User: The target is a bacterial DUF4926 domain-containing protein: MIKELDTVVLIRDIREYGLASGDIGVVVYSYKNGDSYEVEFVTADGKTLAVLTLTSKEIRPMKNREILHVREIAEVI

The starting nanobody, numbered sequentially along its chain, is: EVQLVESGGGLVQPGGSLRLSCAASGFTIDPPNMSWVRQAPGKGLEWIGRIDFRGRTDYNPSLKSLVTISRDNSKNTLYLQMNSLRAEDTATYYCAKENSIYIDGYPVTVDYAYWGQGTTVTVSS

Here is the predicted structure of the unmutated complex.
């Protein structure tokens, strides 16, 4: 069900990437076999934070009746 | 099945040039961020460089003048051109798909989602 240009939601924290459950990403590519996706995470000002290969173990589609919330990332020196 | 297969390795004389290939299947090499990495015998992994989804390349500063990364989307193939080869460039060379974070707009590799099996380059007289 996940396809290119879909908005997806992390379903768990991924601390090595600085990401948390509930963070929003966009699918930039669907890998063959339909189980892996290239997902870009951006900040509100449009800067790329991460570009990752993820599966349905890490992401789900955004639901129609969801309200979006924000999470401020920690400042990186 | 996602697969990366490196080729083009072999024996080359010092001062020579060599172009390595990495053929991908199960995905297209554009748009994922792709890297070349090498491992000399008995040494750790050394990152060579990357090409990102917009075609921008970044290189290990110590290798920058010796290497060029490119891709040919029509053949779904990533290339590493190496020039002025030296004995210390003897290594197994791998292509890999990056998982990257961005710090101040610069990608930093965290780990690799897919690896090739490697191709061996030997620089010897």
């Amino acid at each position: 069900m996940i396809k290119e240009l879909d908005t997806v939601v992390l379903i768990r924290d991924i601390r090595e990437y600085g990401l948390a459950s509930g963070d929003i990403g966009v699918v930039v590519y669907s890998y063959k076999n339909g189980d892996s996706y290239e997902v870009e995470f951006v900040t509100a000002d449009g800067k790329t934070l991460a570009v990752l290969t993820l599966t349905s173990k890490e992401i789900r589609p955004m639901k129609n009746r969801e309200i979006l919330h924000v999470r401020e990332i920690a400042e990186v020196i | 099945e996602v697969q990366l297969v490196e080729s083009g390795g072999g024996l080359v004389q010092p001062g020579g040039s060599l172009r390595l290939s990495c053929a991908a299947s199960g995905f297209t090499i554009d748009p994922p961020n792709m890297s070349w990495v090498r491992q000399a015998p008995g040494k750790g992994l050394e990152w060579i460089g990357r090409i990102d989804f917009r075609g921008r390349t970044d290189y290990n500063p110590s290798l920058k003048s010796l290497v060029t990364i490119s891709r040919d989307n029509s053949k779904n193939t990533l290339y590493l051109q190496m020039n002025s080869l030296r004995a210390e460039d003897t290594a197994t060379y791998y292509c890999a798909k990056e998982n990257s974070i961005y710090i101040d707009g610069y990608p930093v590799t965290v780990d690799y989602a897919y690896w090739g099996q490697g191709t061996t380059v030997t620089v010897s007289s």

Model: The structures here are computed, so every effect on binding is a prediction rather than a measurement.

User: The first trial puts Y102R and D111L into the binder's CDR3. Should I worry about binding?

Model: Yes, binding is predicted to worsen, so the start remains the running best. Binder Y102 lies against target T48, L49 and V51 and pairs its backbone with L49, while binder D111 hydrogen-bonds to target Y17. The variant has no reliable modelled placement. Losing either side chain could be responsible.

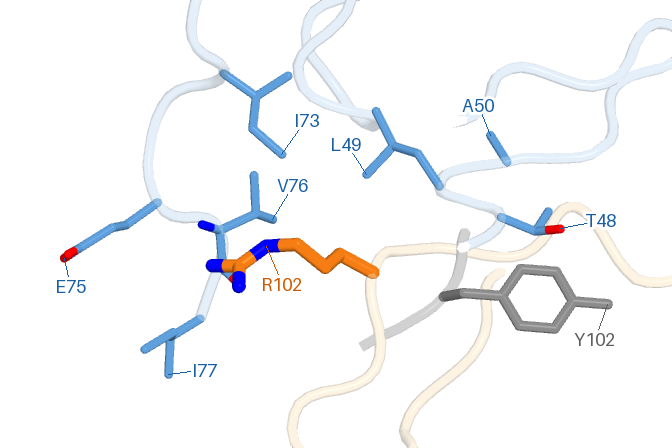
Y102R is shown with the old side chain gray, the new one orange, and target residues including T48, L49 and A50 blue. Throughout, dashed lines are the polar contacts of just the one model drawn; some don't hold up in repeat predictions, and the text doesn't count them.

User: Which direction does binding move with Y102N and V110N?

Model: Downward, by prediction, and both are dropped. Small polar side chains replace the binder's ring at 102 and the valine resting on target E16 and Y17. Lost packing is a plausible cause, but the new pose is too uncertain to show it.

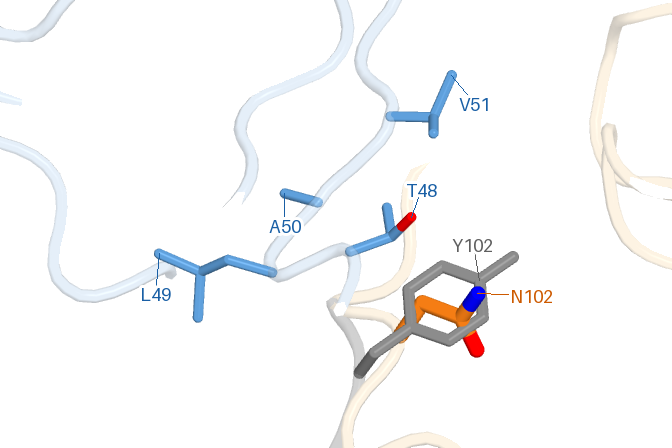
Y102N is shown beside target T48, L49, A50 and V51.

User: Could you tell me whether P31G with S100T improves affinity?

Model: No, predicted affinity is about steady, and neither is kept. Binder P31 packs against target Y29, whereas glycine only grazes Y29 and E38. Binder position 100 keeps its backbone hydrogen bond to target V51, which needs no particular side chain.

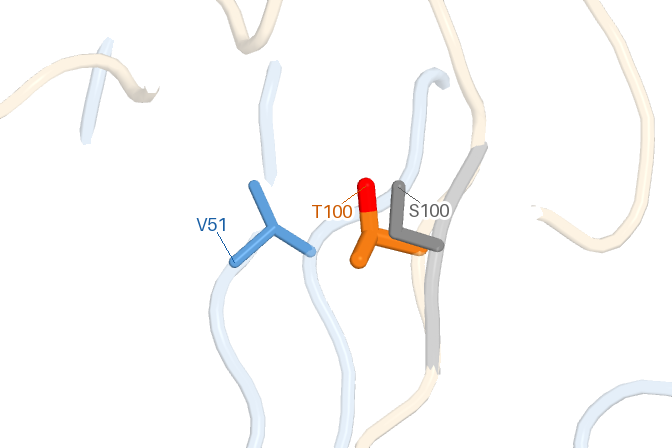
S100T is shown beside target V51.

User: Imagine the running best with only N99F and S100G changed. How would its affinity compare?

Model: Lower affinity is expected, so the start stays. Binder N99 hydrogen-bonds to target Y17 and the backbone of T53, and touches L52. Phenylalanine's side chain cannot make those bonds, and glycine may loosen the segment paired with target V51. Both explanations are inferences, since the variant cannot be placed with confidence.

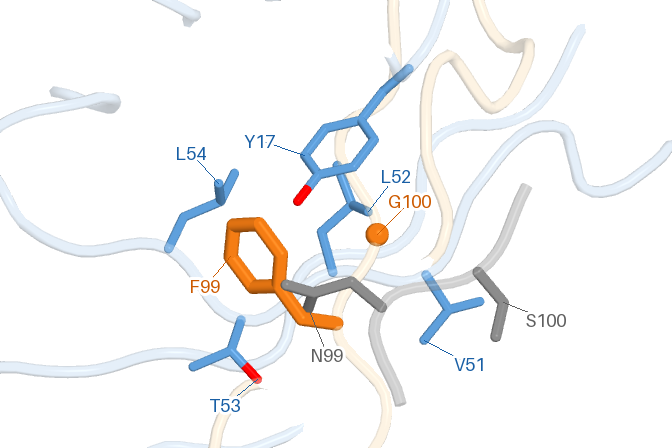
N99F and S100G are overlaid on the earlier design's pose, near target Y17, V51, L52 and T53.

User: Could F27V and P32L in CDR1 wreck binding?

Model: No, they are predicted to enhance it, and this becomes the running best. Binder F27 touches target Y31, while V27 meets both Y29 and Y31. At binder position 32, proline's contact with target Y31 gives way to leucine's with E38. In CDR2, binder F53 and R54 gain contacts with target T48, although binder Y114 loses its hydrogen bond to target S36. The branched hydrophobic side chains may seat CDR1 better, but neither mutation can be credited alone.

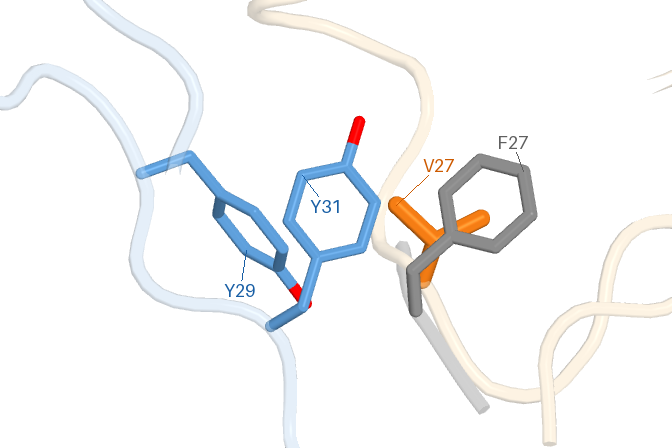
F27V is shown beside target Y29 and Y31.

User: Which way does binding go with D30S and S100L?

Model: Upward in the predictions, and both join the running best. Binder position 30 has no stable target contact before or after, and L100 keeps the backbone bond to target V51. Elsewhere, binder L32 gains packing with target Y29 and binder Y114 hydrogen-bonds to target Y31, while CDR2 loses packing and a salt bridge. These mixed shifts do not clearly explain the gain.

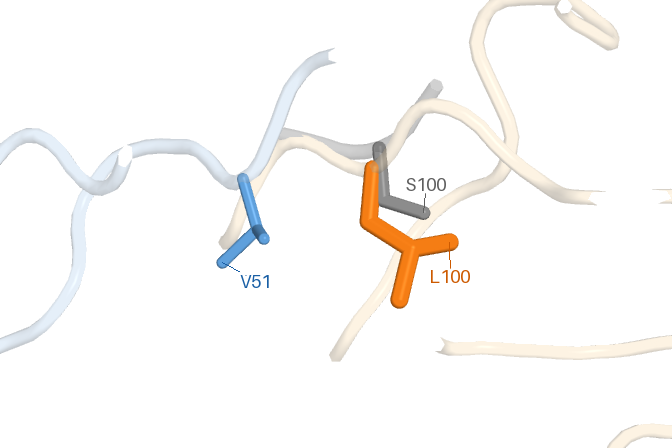
S100L is shown beside target V51.

User: Does A113V improve affinity?

Model: Yes, modelled affinity improves, and V113 is carried forward. Both alanine and valine at this CDR3 position sit against target T53, and the larger valine may fill the space more snugly. Binder F53 also gains packing with target E40 and V51, and binder R54 regains its salt bridge to target E40. The hydrogen bond from binder D111 to target Y17 is lost.

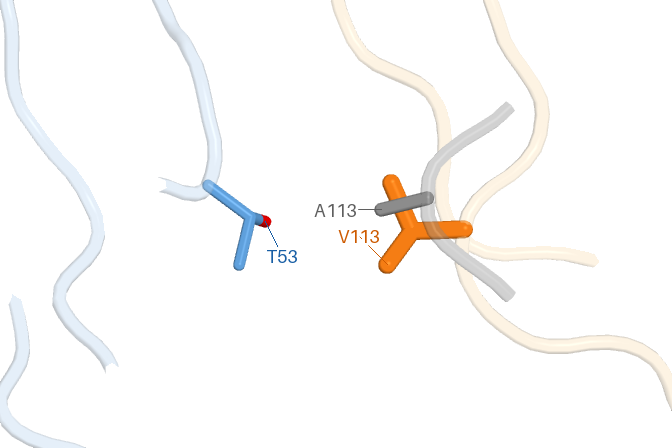
A113V is shown beside target T53.

User: Suppose only L32Y differs from the running best. How does affinity compare?

Model: It is predicted to be far lower, so leucine stays. Binder L32 now nestles among target Y29, Y31 and E38. The tyrosine variant has no dependable pose, and its long, rigid ring may simply not fit there.

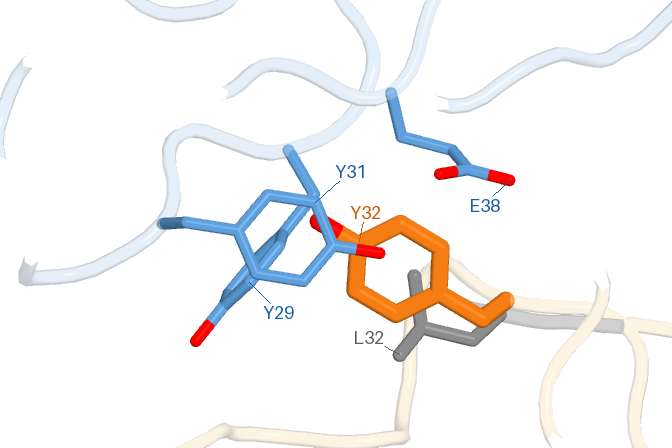
L32Y is overlaid on the earlier design's pose, near target Y29, Y31 and E38.

User: Should I be concerned about T109P with V113H?

Model: Yes, binding is predicted to weaken, and the pair is discarded. Binder position 109 makes no lasting contact either way, and H113 still touches target T53, so the contacts leave the drop unexplained. Histidine may fit less well than valine, or proline may constrain CDR3.

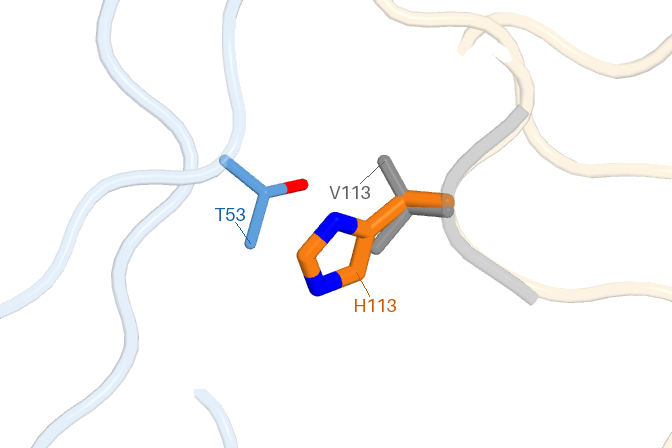
V113H is shown beside target T53.

User: Where does N99G take binding?

Model: Downward, as computed, so N99 stays. In the running best, this binder asparagine lies against target L52 and hydrogen-bonds to the backbone of T53. Glycine loses that bond and only brushes target V51 and L52, which suggests that the side chain helps anchor CDR3 to this strand.

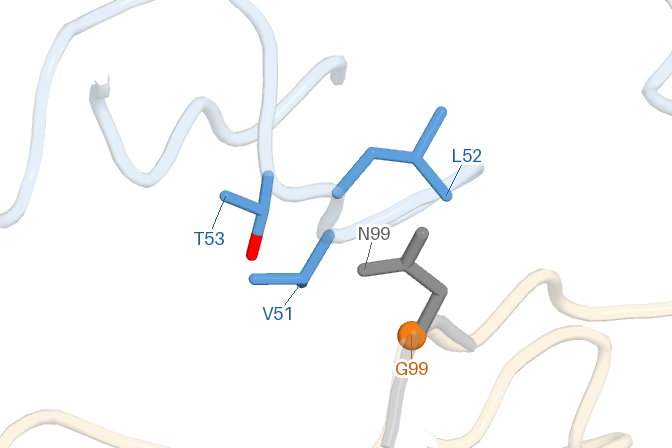
N99G is shown beside target V51, L52 and T53.

User: Can you say whether T28W with V113S raises affinity?

Model: No, predicted affinity drops sharply, and neither is kept. Like threonine, binder W28 packs against target Y29 and bonds to it through the binder backbone. Binder S113 still touches target T53 and adds a hydrogen bond, but binder R54 loses its salt bridge to target E40. Tryptophan's bulk or the loss of valine's hydrophobic surface may outweigh the new bond.

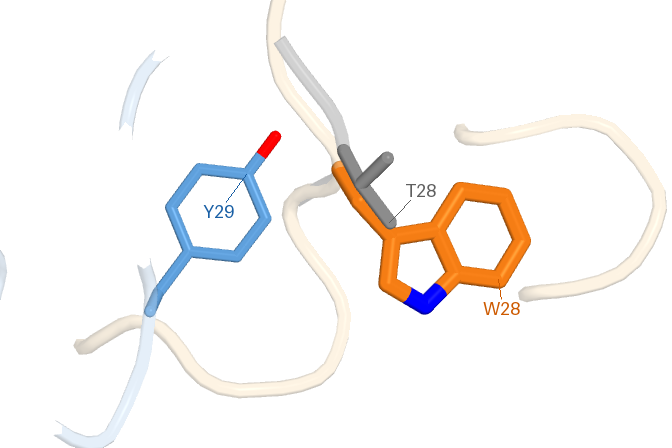
T28W is shown beside target Y29.

User: Picture the running best with Y102N alone. How would affinity compare?

Model: Much lower affinity is predicted, so Y102 stays. Binder N102 retains the backbone pairing with target L49 and adds a hydrogen bond to the backbone of T48, but the ring's packing against both disappears. This single mutation suggests that covering the patch matters more than an extra polar bond.

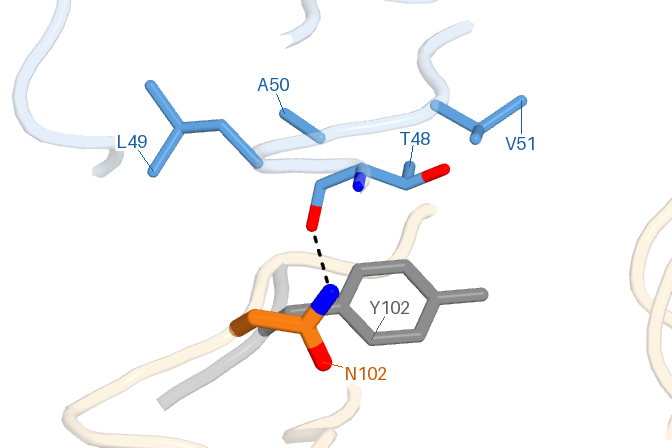
Y102N is shown near target T48, L49, A50 and V51.

User: Is there reason to worry about V27W and V110M?

Model: Yes, binding is expected to worsen greatly, and the running best stands. Binder V27 touches target Y29 and Y31, whereas W27 keeps only Y31. Binder M110 rests on target Y17 as valine does, and binder N99 and D111 regain hydrogen bonds to that tyrosine. Like the original F27, W27 misses target Y29, so a large ring may suit this position poorly, though methionine could share the blame.

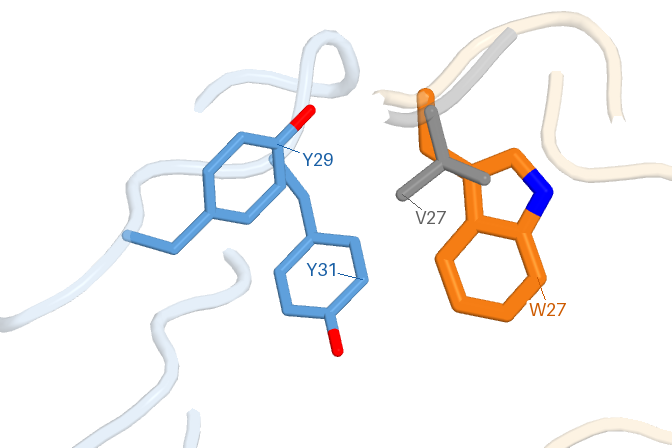
V27W is shown beside target Y29 and Y31.

User: In which direction do T28K and D104E move binding?

Model: Predicted binding stays roughly flat, and neither is adopted. Binder K28 preserves the packing and backbone hydrogen bond with target Y29, perhaps because its flexible chain is easy to accommodate. Binder position 104 stays acidic and has no persistent target contact in either form.

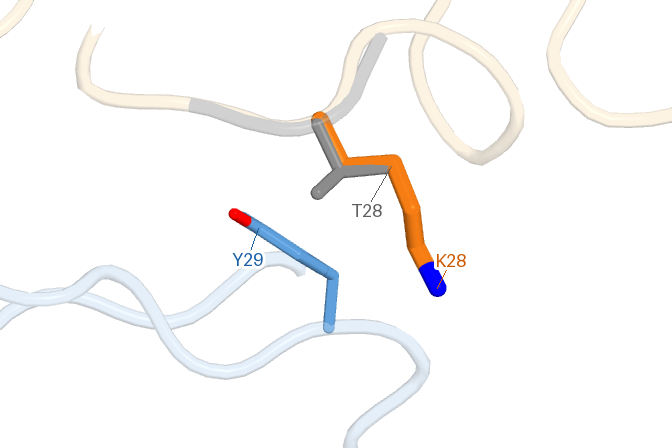
T28K is shown beside target Y29.

User: Do L32R and G105R improve affinity?

Model: No, computed affinity falls steeply, and both are dropped. Binder G105 has no regular target contact, while L32 sits among target Y29, Y31 and E38. Arginine might seem a natural partner for that glutamate, but no trustworthy pose emerges. Together with L32Y, this suggests a preference for a compact hydrophobic residue, although G105R may also disturb CDR3.

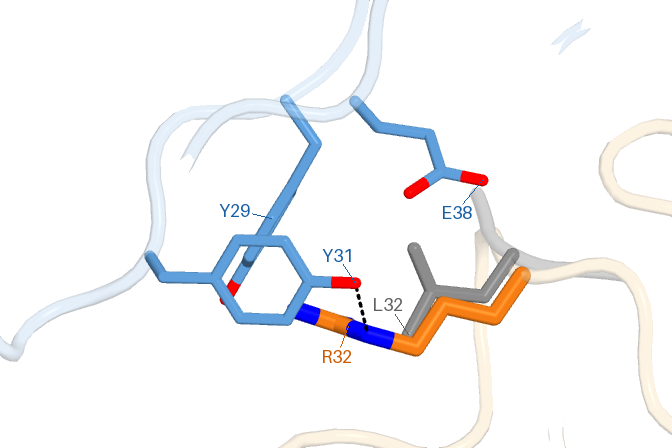
L32R is shown beside target Y29, Y31 and E38.

User: Imagine changing only N33Y and R54N. How would affinity compare with the running best?

Model: It is predicted to be far lower, so neither is kept. Binder N33 scarcely reaches target E38 and V51, while Y33 packs against V51. However, binder N54 cannot keep arginine's salt bridge to target E40, and binder F53 loses its packing with target E40 and V51. The missing charge may release CDR2, or the tyrosine may displace binder F53.

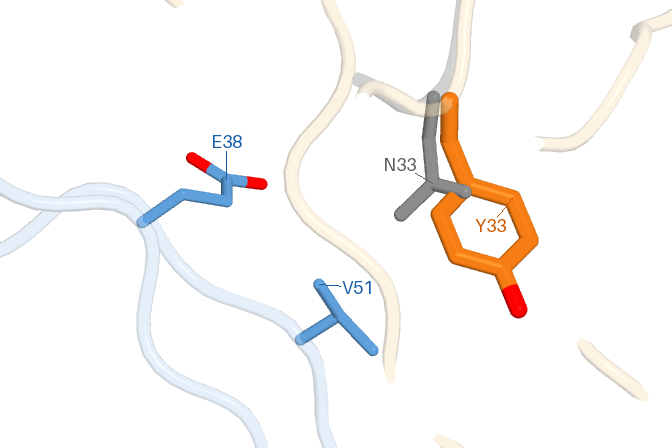
N33Y is shown beside target E38 and V51.

User: Which design is best overall?

Model: The one carrying F27V, D30S, P32L, S100L and A113V. It is predicted to bind far better than the start, with moderate confidence in the modelled interface.

Its sequence is: EVQLVESGGGLVQPGGSLRLSCAASGVTISPLNMSWVRQAPGKGLEWIGRIDFRGRTDYNPSLKSLVTISRDNSKNTLYLQMNSLRAEDTATYYCAKENLIYIDGYPVTVDYVYWGQGTTVTVSS

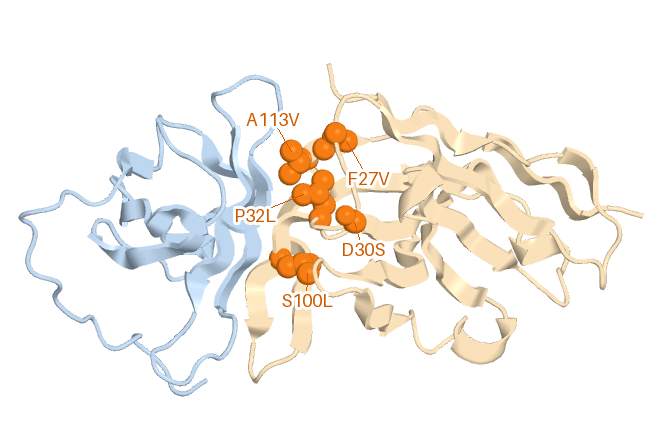
The final complex is shown with the target pale blue, the binder pale orange, and side chains that differ from the start as orange spheres.

User: What does this target want from a binder?

Model: The predictions favor compact hydrophobic side chains, binder V27 and L32, against target Y29 and Y31, and V113 against target T53. They favor CDR3 backbone pairing with target L49 and V51, supported by the ring of binder Y102 over target T48 and L49 and the amide of binder N99 at target T53.

The best model also pairs binder K97 and R54 with target E38 and E40, respectively, sets binder F53 against target V51, and places binder I101 and V110 on target Y17, though no trial isolates these residues. Binder position 100 accepts serine, threonine or leucine, and 28 tolerates lysine.

The predictions argue against tyrosine at binder position 32, glycine at 99 and asparagine at 102. Less certainly, because the mutations come in pairs, they disfavor tryptophan at 27 or 28, arginine at 32, polar residues at 113 and losing the charge at 54.